# Changing a minibinder against an Actinomycetes lipoprotein, one residue at a time

A cysteine ends the chain of this target, a lipoprotein from Actinomycetes, and lies in the site where a 68-residue minibinder is modelled. All structures and outcomes here come from computation, and no affinity has been measured.

Target sequence: MRTRATITLATAAALLALTACSSSDDKASSPTDPAPAKTTTPTPAETGALELTVRDYTEAYFKGDAKTAYGVLSKRCAGKVTEELFAATVRQAHTDYGAGHPATDVQADVSGDLARVTYKVEGLPKFDQESQPWAREGGTWKYDAC

Starting binder: NPERRSLERFLDRIYRVLKSMNLTREEKDSIKASMDFIFAQPRQPFKEPESQEMLRKKHKQFDDFLSQ

Predicted structure:
């Protein structure tokens, strides 16, 4: 049984170019120093956002809220599994273990838009996760362990 | 291990449904990718040899069917 996603094409923003300068001055001189390519030490806000998302994903997973959990998958992971089969898996986990198994002791090792996350699943130590990949896409952290 | 048996019954149910369908090649390819994803998930509760063997056998069973 398949549910077709409604394809809603973009909200067109009216654009006017009446004042656009048609030529740009080029600056040929550029610093020879390369900027650091990534942030090696995340801010507390960046780390907190990842930890919240890990907790939200884990909560949705054991609640059987497959739509929310699937929405946390990275584009790469979501391209590998259909929502229908992923949802069957999530609902089976809810049937087997019930809700109320939050992620705790979340430890994140963040490097730019990539992270490795270790955490416990309360009441289900067999589900504890070690060094699982997460990726930031469009400012939002995504589950990327696929 | 009741968790292993529950997962095995779940996988068996999926397999029986798929076998009963007239799947196109495109559908089989999509489902194969999904099953590969499902089998690749980190599954700490299933690290013991009996669980690993069960998962390997089921994965091969899906692969064989979906590759036909």
């Amino acid at each position: 049984m398949r549910t077709r996603a409604t394809i809603t094409l973009a909200t067109a923003a009216a654009l006017l170019a009446l004042t656009a300068c048609s030529s740009s001055d080029d600056k040929a001189s550029s610093p020879t120093d390369p900027a650091p390519a990534k942030t090696t030490t995340p801010t507390p806000a960046e780390t907190g956002a990842l930890e919240l998302t890990v907790r939200d994903y884990t909560e949705a997973y054991f609640k059987g809220d497959a739509k929310t959990a699937y929405g946390v998958l990275s584009k790469r992971c979501a391209g590998k599994v259909t929502e229908e089969l992923f949802a069957a898996t999530v609902r089976q986990a809810h049937t087997d273990y019930g809700a109320g198994h939050p992620a705790t002791d979340v430890q994140a090792d963040v490097s730019g838009d990539l992270a490795r996350v270790t955490y416990k699943v309360e009441g289900l130590p067999k589900f504890d996760q070690e060094s699982q990949p997460w990726a930031r896409e469009g400012g939002t952290w995504k589950y990327d362990a696929c | 291990n009741p968790e292993r048996r529950s997962l095995e019954r779940f996988l068996d149910r999926i397999y029986r449904v798929l076998k009963s369908m007239n799947l196109t090649r495109e559908e089989k390819d999509s489902i194969k990718a999904s099953m590969d994803f499902i089998f690749a998930q980190p599954r700490q509760p299933f690290k013991e040899p009996e669980s690993q063997e069960m998962l390997r056998k089921k994965h091969k069973q899906f692969d064989d069917f979906l590759s036909q």

The binder's second helix meets that cysteine, C146, along with the target's nonpolar V81, L85 and F86. Its first helix faces a more polar stretch that includes target Q92, D96 and Y97. Each variant makes one change to the running best, initially the starting binder.

## F10H

Binder F10, on the first helix, rests against target A88, T89 and Q92. Following F10H, this binder is predicted to bind the target much more weakly, and the change is dropped. The variant cannot be placed reliably on the target. Histidine is smaller and more polar than phenylalanine, so it probably covers the methyl groups of A88 and T89 less well.

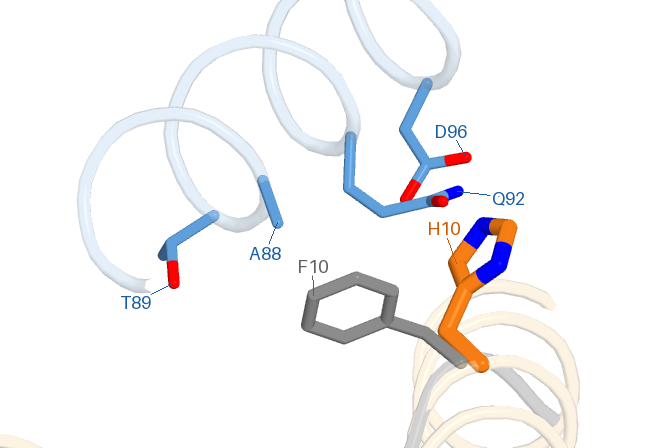
F10H beside target A88, T89, Q92 and D96, with the old side chain gray, the new one orange and target residues blue. Only one of the repeated predictions is pictured each time, with dashes for its possible hydrogen bonds; only those that persist from model to model count as bonds in the text.

## P45T

Binder P45 ends the second helix, against target K126 and F127. The P45T variant shows much better predicted binding and becomes the running best.

Threonine keeps both neighbours. Elsewhere, binder I38 gains contact with target V81 and L85, binder F37 leaves target C77 and K80, and binder Q41 loses its hydrogen bond to target Y143. Removing proline's backbone constraint may let the helix settle more favorably.

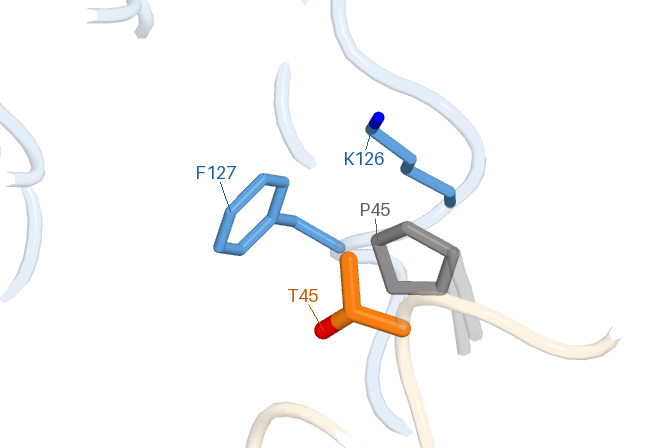
P45T beside target K126 and F127.

## E3W

Binder E3, early in the first helix, lies against target Y97 and forms a salt bridge with target K126. Compared with the running best, E3W produces far looser predicted binding and is discarded. No dependable binding geometry emerges. Tryptophan cannot pair with the lysine's positive charge, and its bulk may also be hard to accommodate.

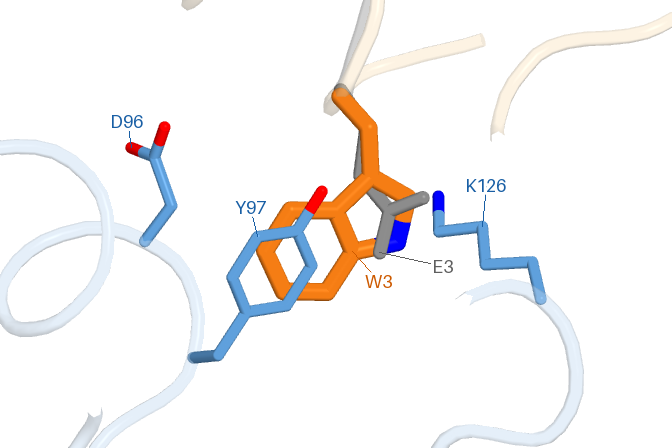
E3W near target D96, Y97 and K126.

## F37I

Binder F37, on the second helix, nestles among target V81, F86 and C146. Following F37I, the binder is expected to bind much more weakly, so phenylalanine stays. The variant's position on the target is uncertain. Isoleucine is also hydrophobic, which suggests that this patch needs the reach or flat shape of the ring.

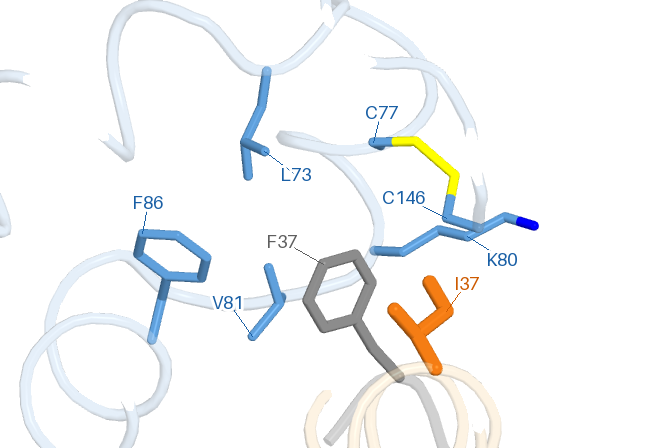
F37I among target residues including V81, F86 and C146.

## S30T

Binder S30, on the second helix, only grazes target T82. The S30T variant shows better computed binding, and the change joins P45T in the running best. Threonine touches T82 just as lightly, so the contacts do not explain the gain.

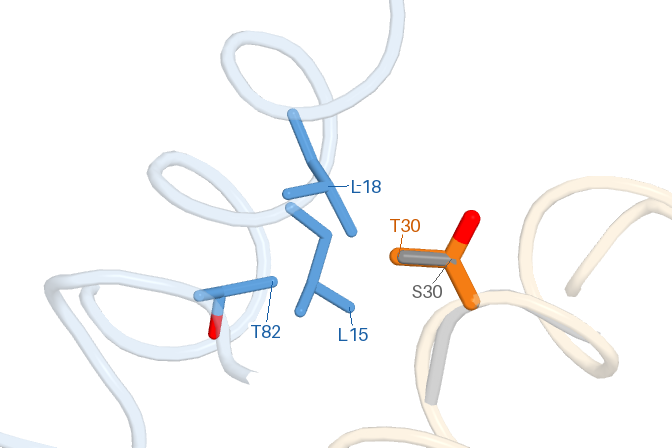
S30T with target L15, L18 and T82.

## M35Y

Binder M35, on the second helix, makes marginal contact with target L85. Against the running best, M35Y produces much looser modelled binding and is set aside. The variant has no trustworthy placement. Losing so light a contact hardly explains this, but a rigid tyrosine may not fit where flexible methionine does.

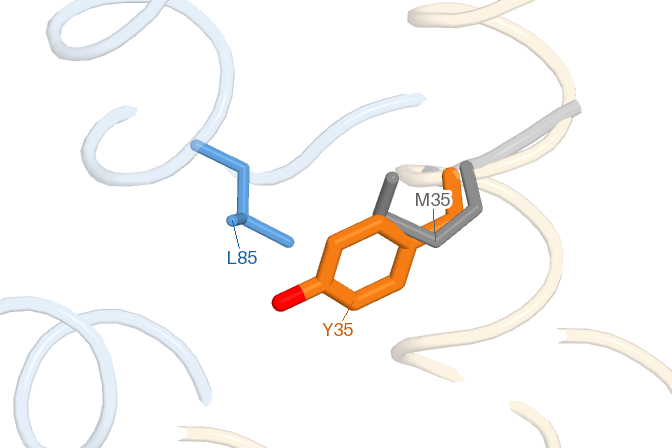
M35Y beside target L85.

## P42F

Binder P42, late in the second helix, touches target Q132 in the starting design but has no consistent partner in the running best. Following P42F, the binder is predicted to bind more strongly, and the change is kept with P45T and S30T.

The new ring meets target T89 and the binder repositions. Binder Q41 gains hydrogen bonds to target Y143 and the A145 backbone, and binder Q44 gains one to target Q129. Both the added packing and the adjusted fit may contribute.

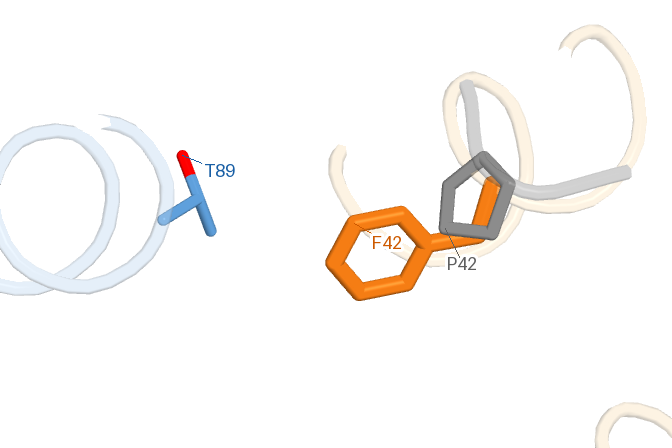
P42F beside target T89.

## E26Y

Binder E26, early in the second helix, has no lasting contact with the target. The E26Y variant shows poorer predicted binding and is not kept. Tyrosine finds no stable partner either, leaving the decline unexplained by contacts.

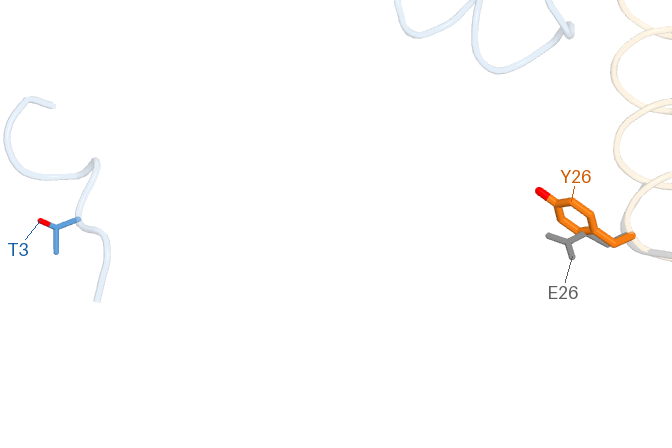
E26Y with target T3.

## I38A

Binder I38, on the second helix, presses against target V81, L85 and T89. Relative to the running best, I38A produces far looser computed binding, so isoleucine remains. The variant cannot be docked with confidence. Alanine's lone methyl group probably leaves a gap in the hydrophobic centre of the interface.

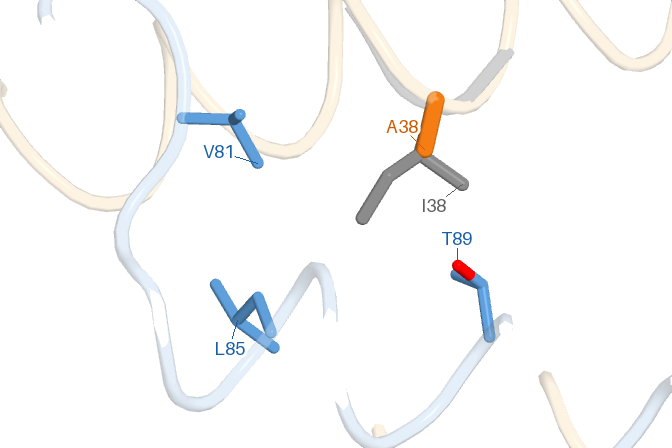
I38A facing target V81, L85 and T89.

## T45Q

Binder T45 contacts target K126 and F127. Following T45Q, the binder is expected to bind about as strongly as before, and threonine stays.

Glutamine retains F127, but both it and binder F46 lose contact with target K126. Since two different polar side chains fare alike, the earlier gain here may owe more to removing proline than to adding threonine.

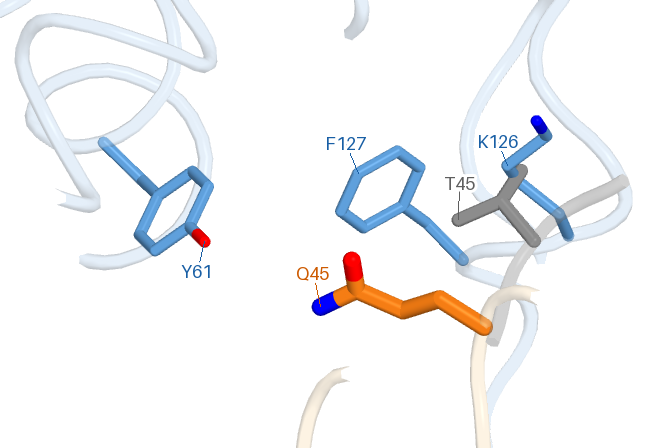
T45Q near target Y61, K126 and F127.

## A33E

Binder A33, on the second helix, just brushes target K80. The A33E variant shows essentially unchanged predicted binding and is not adopted. The binder shifts and glutamate lies against K80, but no salt bridge appears. Neighbouring opposite charges need not help, perhaps because water already satisfies both.

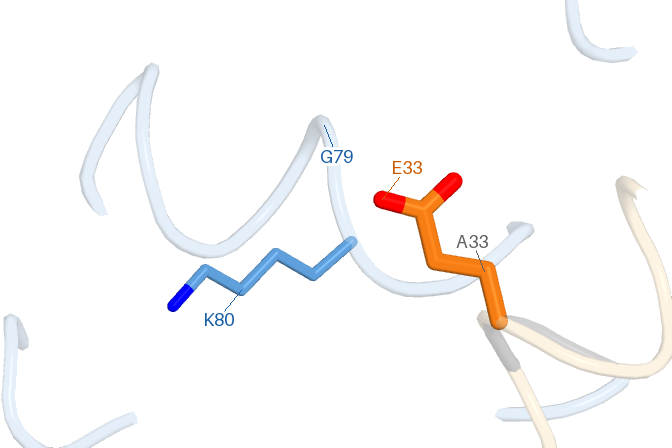
A33E beside target G79 and K80.

## F37V

Binder F37 still sits against target V81, F86 and C146. Compared with the running best, F37V produces much looser predicted binding and is rejected.

Valine reaches only C146. The binder moves, and its Q41 and Q44 lose their hydrogen bonds to target Y143 and Q129, respectively. Together with F37I, this suggests that smaller, branched side chains cannot fill the space the ring occupies.

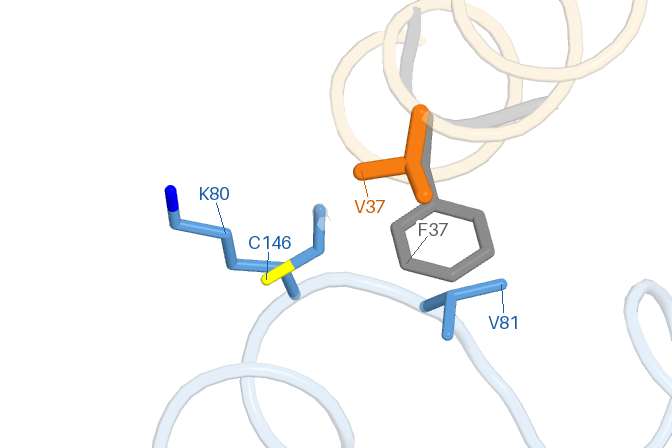
F37V near target K80, V81 and C146.

## A33S

Binder A33 has only its glancing contact with target K80. Following A33S, the binder is modelled to bind about as strongly as before, so alanine stays. In a shifted pose, serine hydrogen-bonds to the K80 backbone. That bond may simply replace one to water, with little net benefit.

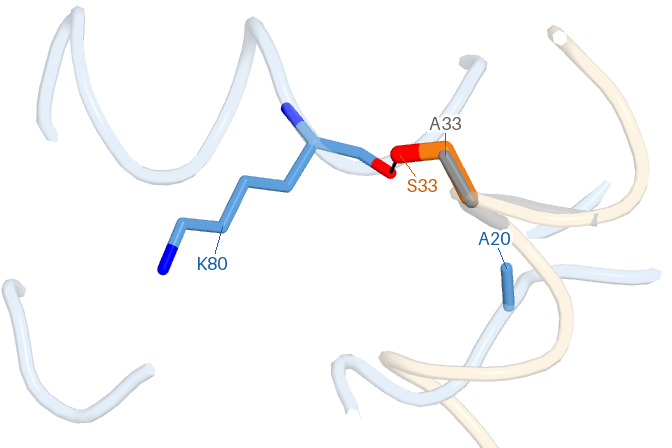
A33S with target A20 and K80.

## E3D

Binder E3 touches target Y97 and pairs with the charge of target K126. The E3D variant shows about the same computed binding, and glutamate is retained. The binder shifts, and the shorter aspartate preserves both interactions. Set beside E3W, this suggests that negative charge matters more than exact length.

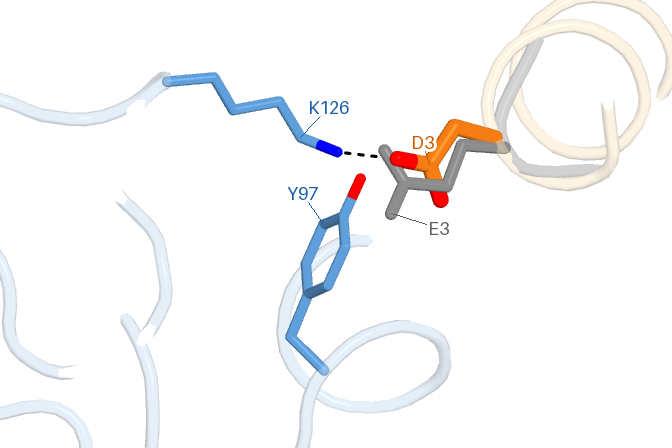
E3D beside target Y97 and K126.

## S6L

Binder S6, on the first helix, hydrogen-bonds to target Q92 and D96. Against the running best, S6L produces roughly equivalent predicted binding and is not carried forward. Leucine gives up both bonds and leans on D96 as the binder moves. Either packing compensates or those bonds contribute little.

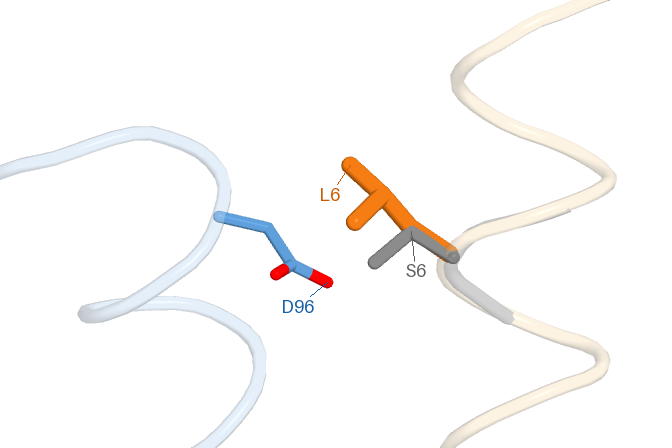
S6L beside target D96.

## R13K

Binder R13, on the first helix, forms a hydrogen bond with target Q92. Following R13K, the binder is predicted to bind about as well as before, and arginine stays. Lysine holds no persistent contact, so that bond appears dispensable.

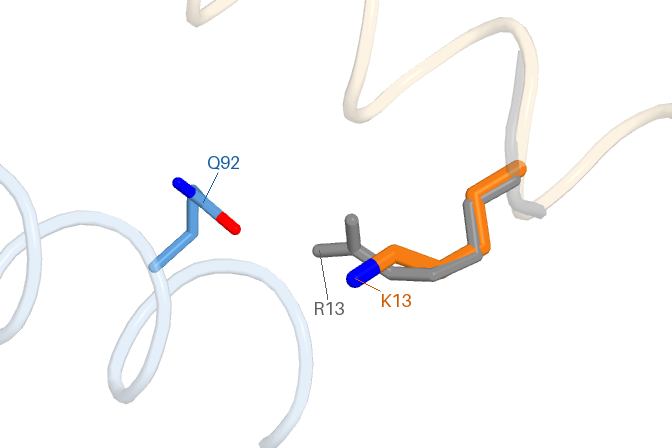
R13K near target Q92.

## E26K

Binder E26 has no regular partner on the target. The E26K variant shows essentially unchanged modelled binding and is not adopted. Lysine also lacks a partner, and the tolerated reversal suggests that the sign of the charge matters little here.

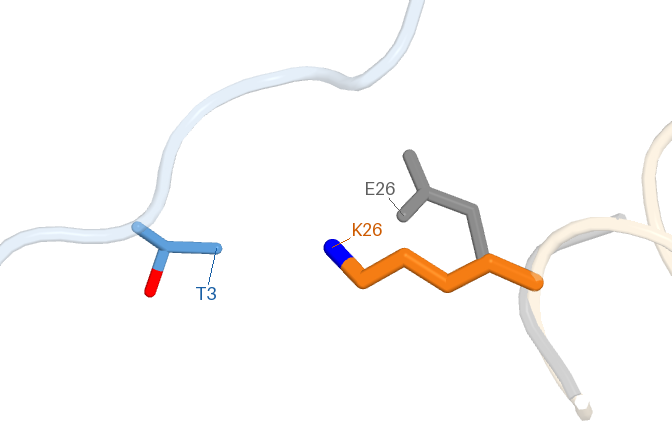
E26K with target T3.

## E26W

The same unengaged binder E26 now becomes tryptophan. Compared with the running best, E26W produces looser predicted binding and is dropped. Tryptophan makes no sustained contact, so the interface offers no direct explanation. With tyrosine also worse and lysine tolerated, this part of the helix may prefer a flexible, charged residue to an aromatic one.

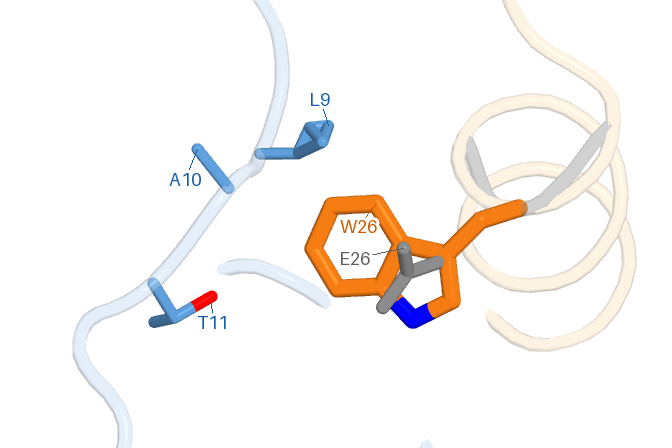
E26W with target L9, A10 and T11.

## The final design: S30T+P42F+P45T

The best design overall carries S30T+P42F+P45T. It is predicted to bind far better than the starting binder, and its interface is modelled with confidence.

Final binder: NPERRSLERFLDRIYRVLKSMNLTREEKDTIKASMDFIFAQFRQTFKEPESQEMLRKKHKQFDDFLSQ

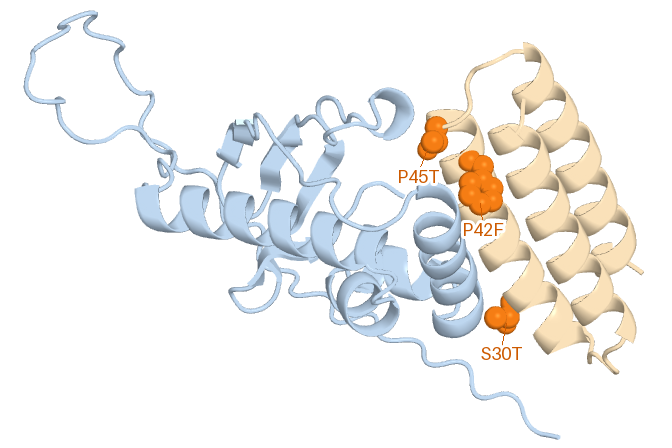
The final complex, with the target pale blue, the binder pale orange and the side chains changed by S30T+P42F+P45T as orange spheres.

## What this target wants from a binder

The predictions favor a well-filled hydrophobic centre. Binder F37 covers target V81, F86 and C146, binder I38 covers target V81, L85 and T89, and binder F10 covers target A88, T89 and Q92. They also favor an acidic residue at binder position 3, paired with target K126.

Along the binder's second helix, they favor threonine at 30, phenylalanine at 42, and threonine or glutamine at 45. In the final model, binder Q41 and Q44 add hydrogen bonds, though neither is tested separately. Binder positions 6, 13 and 33 are more forgiving, as gaining or losing hydrogen bonds there makes little predicted difference.

In the binder, the predictions argue against smaller side chains at 37 or 38, histidine at 10, proline at 42 or 45, and bulky aromatics at 3, 26 or 35.